Student: The target is the addiction module toxin RelE, from the Bacteroidota/Chlorobiota group: MKVHLIRKETIQAYTLKNARSKSSFRLWLTAIRFADWQAPEDIQDTFGAADLLGNGSNRVVFDIGGNNYRMICKYAFGEKQVHLFVCWIGTHAAYDKLCKHNEQYTVNLY

The starting antibody Fv, with heavy and light chains each numbered sequentially, is: VH: EVQLVESGGGLVQPGGSLRLSCAASGFDKNDPRLHWVRQAPGKGLEWVASINLQFGFASYADSVKGRFTISADTSKNTAYLQMNSLRAEDTAVYYCARRDRSITGRYGRGFHYWGQGTLVTVSS VL: DIQMTQSPSSLSASVGDRVTITCRASQSIDYYLAWYQQKPGKAPKLLIYSADTLQSGVPSRFSGSRSGTDFTLTISSLQPEDFATYYCQQHRRSKRTFGQGTKVEIK

Here is the predicted structure of the unmutated complex.
């Protein structure tokens, strides 16, 4: 199934405020256009460093720009496409702080 | 049908280099992730590295990071494992492996496809 | 990294015995666990995926279960072809890890 990202503009806004991230997110966006996912584990076929969070959250964490950025998305596998919602973007350090309070499962900035 | 064939194994001295190949057939263009798993003689399985063959997104085990480089040639349906600065503990049979994307699973389908393995021996 | 601790490291059993192999994850992996069988000189063979789902073509005497971070492979009545080494594997994290293996030998 093709991936429907909600919303590309969220990522674009982040890269405008964080210019060093721009090329890494463009590569990620390109990979998403060609992704073909039928189940959550297929995300890891595209992005080998992606982590499925579990706990019924339907969330995945992407490594962007090596160890520089993290992006949390929520996924929903529909009948014809996968809906992928951007929930949070930040630095690796901000992600570690988020995890200390178990907020990675529930955070929703967007 | 997916088929995986490893090659390039052999005898090499410590500090030397070797390049392994994994030729794939029946490869799905929309799920081109391939894994290397090794097994030292009489020992267990150790995951080594993986790559998305279309975009080159690679992941490595800590034991090989900085010494091994995984790469691919999509036009040849072949993945490569460049092994540098080889050590005696790198002696193993090296397998390439892949998930079966044709089967829908909820939590994970494991490695259904395996090659026959290629032996790498690192000794003086 | 997620450590997979497998036990026992080896066991001896007779044909017809019930065999149980345990694998413990160092942290939660939900149901992201597979079991493999390996015979000497051969590549591993997938037996069970999603912790408890039997791979097609695998005999029904094999079963898997989960209790928290503890996972069990059970062979209800051991057959001659089941003498092999068994491995668990997690893939909740992108860096896959295997248990150390359990060798099942003829008594």
């Amino acid at each position: 199934m093709k991936v429907h990202l909600i919303r590309k503009e969220t990522i674009q806004a982040y890269t405008l405020k964080n210019a060093r991230s721009k090329s890494s997110f463009r590569l990620w966006l390109t990979a998403i256009r060609f992704a073909d996912w039928q189940a959550p584990e297929d995300i890891q076929d595209t992005f080998g460093a992606a982590d499925l969070l579990g706990n019924g959250s339907n969330r995945v964490v992407f490594d962007i720009g090596g160890n520089n950025y993290r992006m949390i998305c929520k996924y929903a596998f529909g009948e014809k496409q996968v809906h992928l919602f951007v929930c949070w973007i930040g630095t690796h350090a901000a992600y570690d702080k988020l995890c200390k309070h178990n907020e990675q499962y529930t955070v929703n900035l967007y | 049908e997916v088929q995986l064939v490893e090659s390039g194994g052999g005898l090499v001295q410590p500090g030397g280099s070797l390049r392994l190949s994994c030729a794939a057939s029946g490869f799905d263009k929309n799920d081109p992730r391939l894994h290397w798993v090794r097994q030292a003689p009489g020992k267990g399985l150790e995951w080594v590295a993986s790559i998305n063959l279309q975009f080159g997104f690679a992941s490595y085990a800590d034991s090989v990071k900085g010494r091994f480089t995984i790469s691919a040639d999509t036009s040849k349906n072949t993945a490569y494992l460049q092994m540098n600065s080889l050590r005696a503990e790198d002696t193993a049979v090296y397998y390439c492996a892949r998930r079966d994307r044709s089967i829908t699973g909820r939590y994970g389908r494991g490695f259904h496809y395996w090659g026959q393995g290629t032996l790498v021996t690192v000794s003086s | 990294d997620i450590q997979m601790t497998q036990s026992p490291s080896s066991l001896s059993a007779s044909v017809g015995d019930r065999v149980t192999i345990t694998c413990r994850a160092s942290q939660s992996i939900d149901y992201y666990l597979a079991w493999y069988q390996q015979k000497p000189g051969k590549a591993p063979k997938l037996l069970i995926y999603s912790a408890d789902t039997l791979q097609s073509g695998v005999p029904s005497r094999f079963s898997g279960s989960r209790s928290g971070t503890d996972f069990t492979l059970t062979i209800s009545s051991l057959q001659p072809e089941d003498f092999a080494t068994y491995y668990c594997q997690q893939h909740r994290r992108s860096k896959r890890t295997f248990g150390q293996g359990t060798k099942v030998e003829i008594k």

Tutor: Every structure and binding outcome here is computed rather than measured.

Student: Should I prioritize heavy F57L when choosing binders to make?

Tutor: No, predicted binding falls sharply. Phe57 in CDR-H2 rests against the target's Leu27, Ala31 and Phe47, whereas leucine only grazes Thr46. This hydrophobic patch seems to need the ring's reach and broad face.

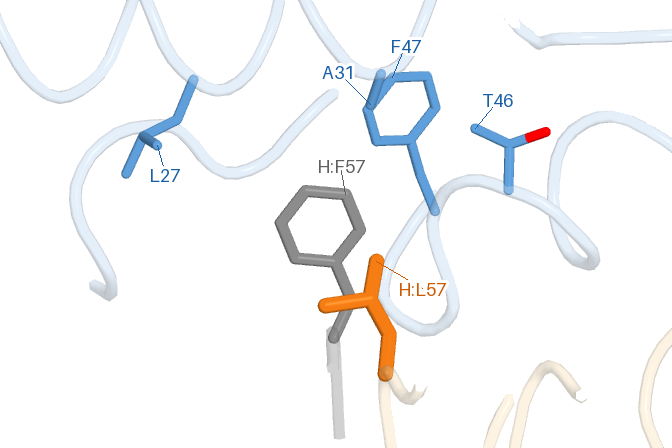
Heavy F57L, old side chain gray and new orange, with target Leu27, Ala31, Thr46 and Phe47 in blue. Throughout, dashed lines are the polar contacts of just the one model drawn; the text goes by what most predictions agree on, which may be fewer bonds.

Student: Does the binder attach better after heavy R99Q + light Y32R?

Tutor: No, it is predicted to attach far less well, with no reliable placement on the target. Arg99 in CDR-H3 forms salt bridges with the target's Glu41, Asp42 and Asp45, and Tyr32 in CDR-L1 lies against its Leu52. Losing the first charge or putting one beside that leucine could each be costly.

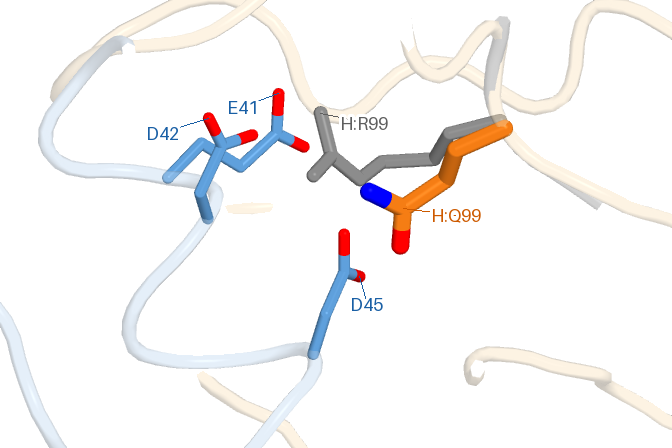
Heavy R99Q, laid onto the earlier pose, with target Glu41, Asp42 and Asp45.

Student: Rate heavy G105V + G108L for binding.

Tutor: Very harmful, the predictions suggest. These CDR-H3 glycines only brush the target's Ala39 and Glu41, yet the candidate has no dependable pose. Bulky side chains may crowd the loop or restrict its bends, though neither replacement can be singled out.

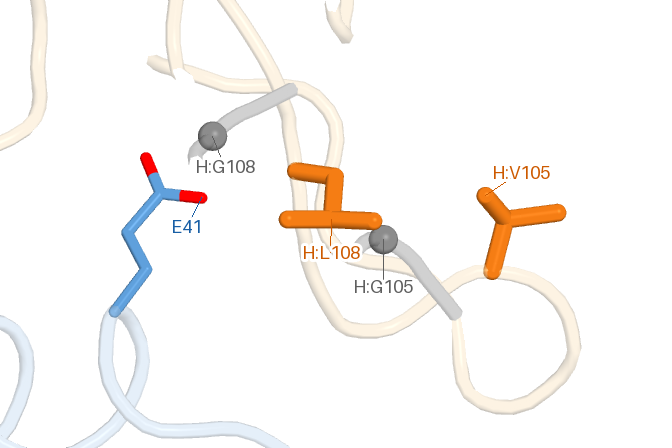
Heavy G105V + G108L with target Glu41.

Student: Is light D30S deleterious to binding?

Tutor: Yes, strongly so in the model. Asp30 in CDR-L1 just reaches the target's Gly54 and Asn55, while serine makes no lasting contact. Elsewhere, heavy Arg99 loses its salt bridge to target Glu41, and other contacts come and go. The local change hardly explains so large a drop.

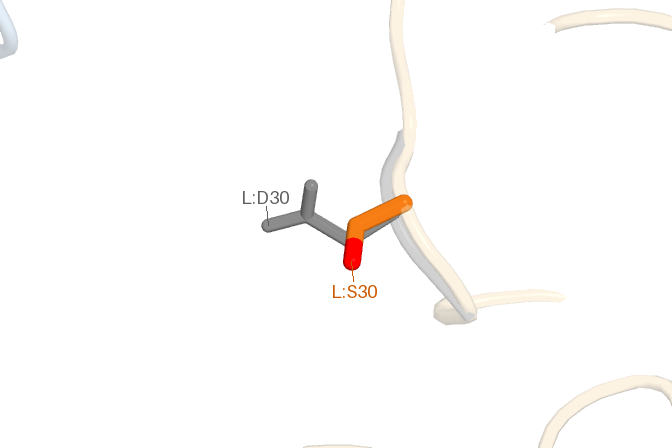
Light D30S, the old binder laid onto the new pose, with no target residue close enough to draw.

Student: Does light S94G push affinity up or down?

Tutor: Up, by prediction, making it the best design so far. Ser94 in CDR-L3 hydrogen-bonds to the target's Gly48 backbone and touches Ala49. Glycine instead pairs backbone to backbone with target Ala50, and light Arg92 does likewise with Leu52. Glycine's flexibility probably lets the two loops align, although heavy Arg109 loses its salt bridge to target Asp42.

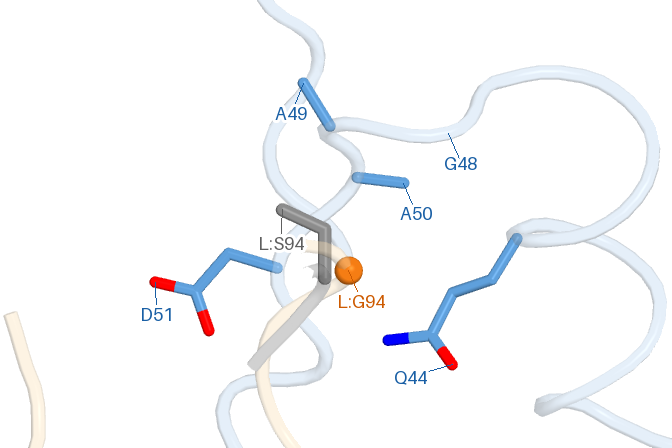
Light S94G with target Gln44, Gly48, Ala49, Ala50 and Asp51.

Student: Against that design, is light R92K a tighter or looser binder?

Tutor: Looser, as modelled, so arginine stays. Lysine in this CDR-L3 position keeps the salt bridge to the target's Asp51, the hydrogen bond to Gln44 and the packing on Leu52 and Leu53. It loses the backbone pairing with Leu52, suggesting that arginine's shape matters as well as its charge.

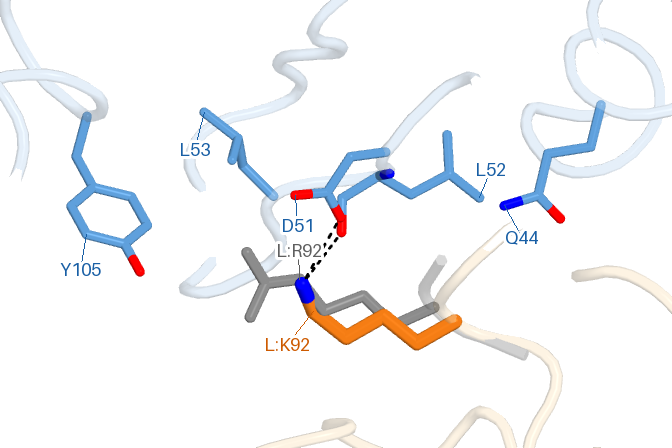
Light R92K with target Gln44, Asp51, Leu52, Leu53 and Tyr105.

Student: Should I prioritize heavy L53P + S59L?

Tutor: Yes, predicted binding rises, and both CDR-H2 replacements join the best design so far. Ser59 touches the target's Gly48, while leucine covers Ala49 too. Position 53 has no stable contact either way, but proline may stiffen the loop, and neighboring heavy Gln54 gains a hydrogen bond to the target's Phe34 backbone. Heavy Arg101 gives up its salt bridge to target Asp45. The credit belongs to the pair.

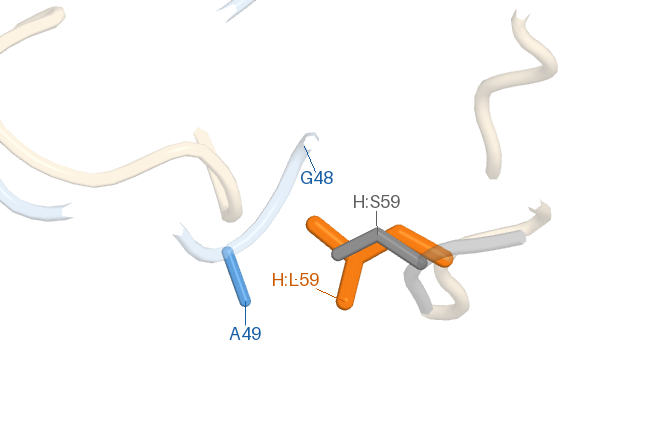
Heavy S59L with target Gly48 and Ala49.

Student: Does the binder attach better after light H91G + K95D?

Tutor: Yes, it is predicted to attach better, and this becomes the best design so far. In CDR-L3, position 91 only skims the target's Gln44 before and after, and position 95 has no regular contact. Heavy Arg109 gains packing on target Leu52, while it and heavy Arg99 lose polar contacts with Glu41. The contacts offer no clear reason for the gain.

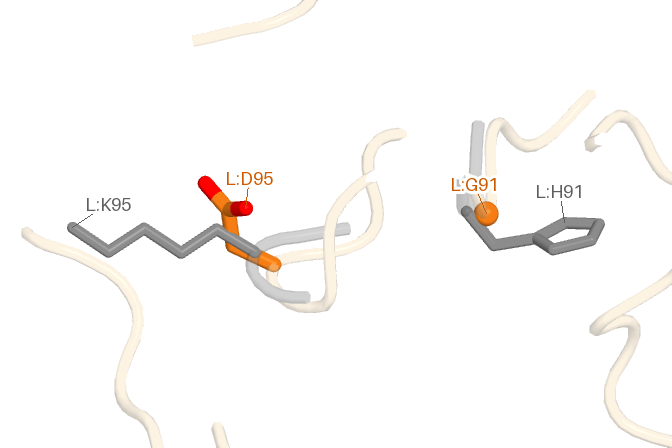
Light H91G + K95D, with no target residue close enough to draw.

Student: How would you rate heavy K29I + light R93S?

Tutor: Most likely very harmful to modelled binding. Arg93 in CDR-L3 forms a salt bridge with the target's Asp51, which serine trades for a faint touch on Gln44. Position 29 in CDR-H1 makes no sustained contact either way, yet heavy Asn52, Gln54 and Phe55 all lose contacts. This candidate cannot separate the two effects.

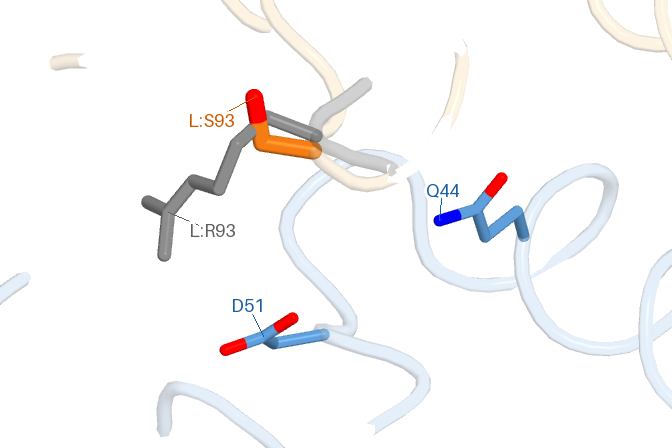
Light R93S with target Gln44 and Asp51.

Student: Is heavy P32Y + G108A deleterious?

Tutor: No, it is predicted to be neutral, and is not carried forward. Position 32 in CDR-H1 still grazes the target's Asp45, and position 108 its Glu41. Hydrogen bonds gained by heavy Asp31 and Arg33 may offset contacts lost by Asn52 and Gln54. A small side chain seems to fit at 108.

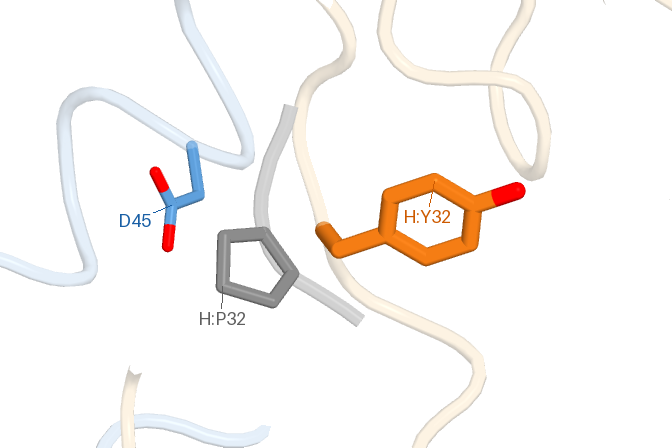
Heavy P32Y with target Asp45.

Student: Does heavy D31N + F111L move affinity up or down?

Tutor: Neither direction, the model suggests, so the design is unchanged. Position 31 in CDR-H1 and position 111 in CDR-H3 hold no steady contact before or after, which may explain the tolerance.

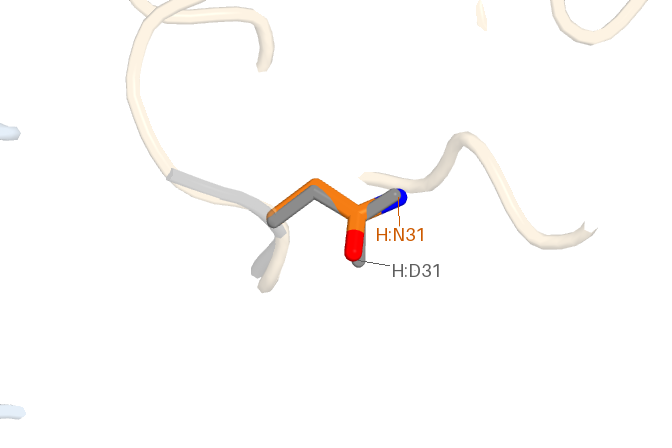
Heavy D31N, with no target residue close enough to draw.

Student: Is heavy G108A + light R93S tighter or looser than the best design so far?

Tutor: Neither; predicted affinity is about the same, and the pair is not kept. Position 108 loses its slight touch on the target's Glu41, and position 93 its salt bridge to Asp51. That bridge therefore looks dispensable here. Suspicion for the earlier drop shifts toward heavy K29I or that particular combination, without proving either.

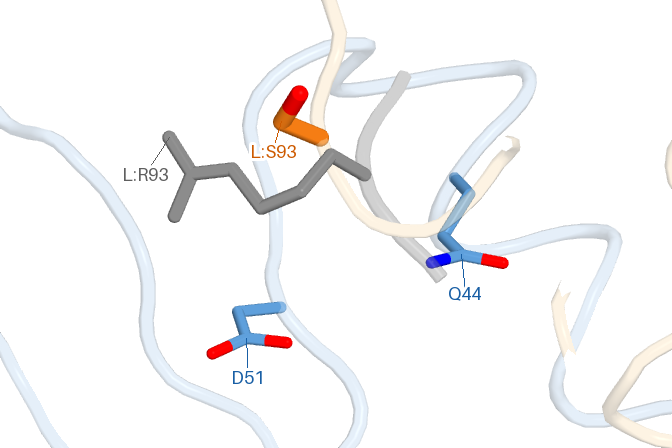
Light R93S with target Gln44 and Asp51.

Student: Should I prioritize light R96Y?

Tutor: No particular reason; predicted binding is essentially unchanged, and arginine remains. Both side chains hydrogen-bond from CDR-L3 to the target's Gln44. That partner is neutral, so a polar tip with enough reach seems to suffice.

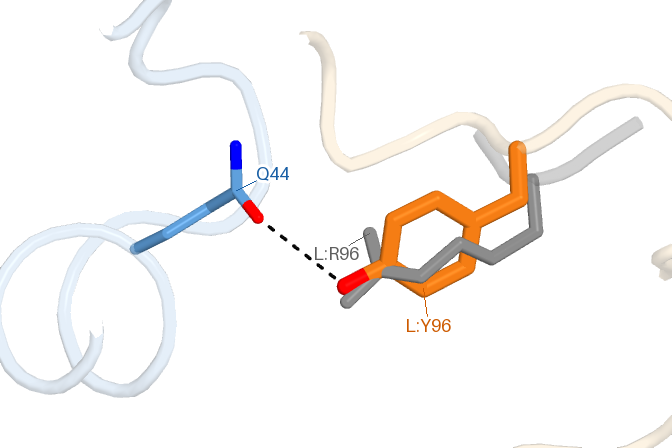
Light R96Y with target Gln44.

Student: Does the binder attach better with heavy D31N alone?

Tutor: No, about as before in the prediction, so it is not adopted. Aspartate starts out near the target's like-charged Asp45, but in the current design neither it nor asparagine makes a lasting contact. There may be little repulsion to relieve.

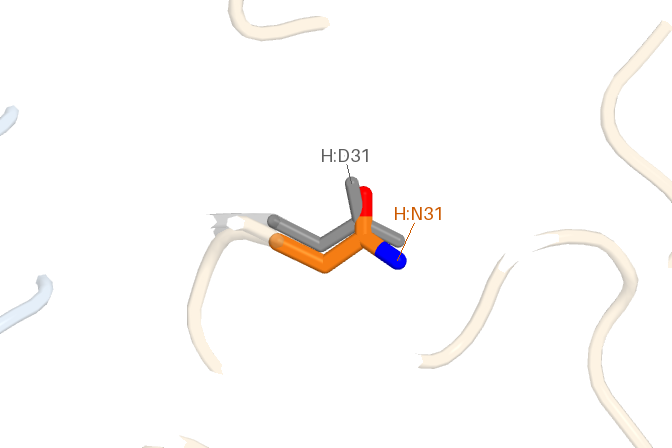
Heavy D31N, with no target residue close enough to draw.

Student: Which design is best overall?

Tutor: The one with heavy L53P + S59L and light H91G + S94G + K95D, confidently modelled and predicted to bind far better than the start: VH: EVQLVESGGGLVQPGGSLRLSCAASGFDKNDPRLHWVRQAPGKGLEWVASINPQFGFALYADSVKGRFTISADTSKNTAYLQMNSLRAEDTAVYYCARRDRSITGRYGRGFHYWGQGTLVTVSS VL: DIQMTQSPSSLSASVGDRVTITCRASQSIDYYLAWYQQKPGKAPKLLIYSADTLQSGVPSRFSGSRSGTDFTLTISSLQPEDFATYYCQQGRRGDRTFGQGTKVEIK

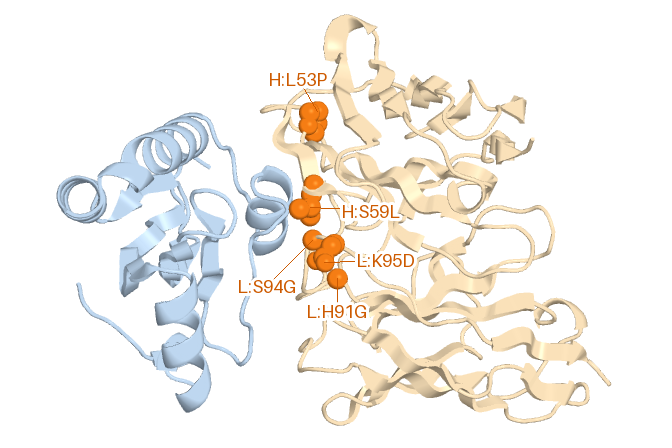
The final complex, target pale blue and binder pale orange, with side chains that differ from the start as orange spheres.

Student: What does this target want from a binder?

Tutor: The predictions favor aromatic rings at heavy 55 and 57, covering the target's Leu27, Ala31, Phe34 and Phe47, and arginines at heavy 99 and 101, facing its acidic Asp42 and Asp45. Heavy Arg33 and Asn52 hydrogen-bond to the Asp45 backbone, while heavy Arg109 lies against Glu41 and Leu52.

Along the target's loop from Gly48 to Asn55, they favor arginine at light 92, glycine at light 94 and aspartate at light 30. Heavy Leu59 with Pro53, and light Gly91 with Asp95, are supported only as pairs. Heavy 31 and light 96 look more permissive.

They argue against leucine at heavy 57, lysine at light 92 and serine at light 30. Also disfavored are bulk at both heavy 105 and 108, and the pairs heavy R99Q + light Y32R and heavy K29I + light R93S.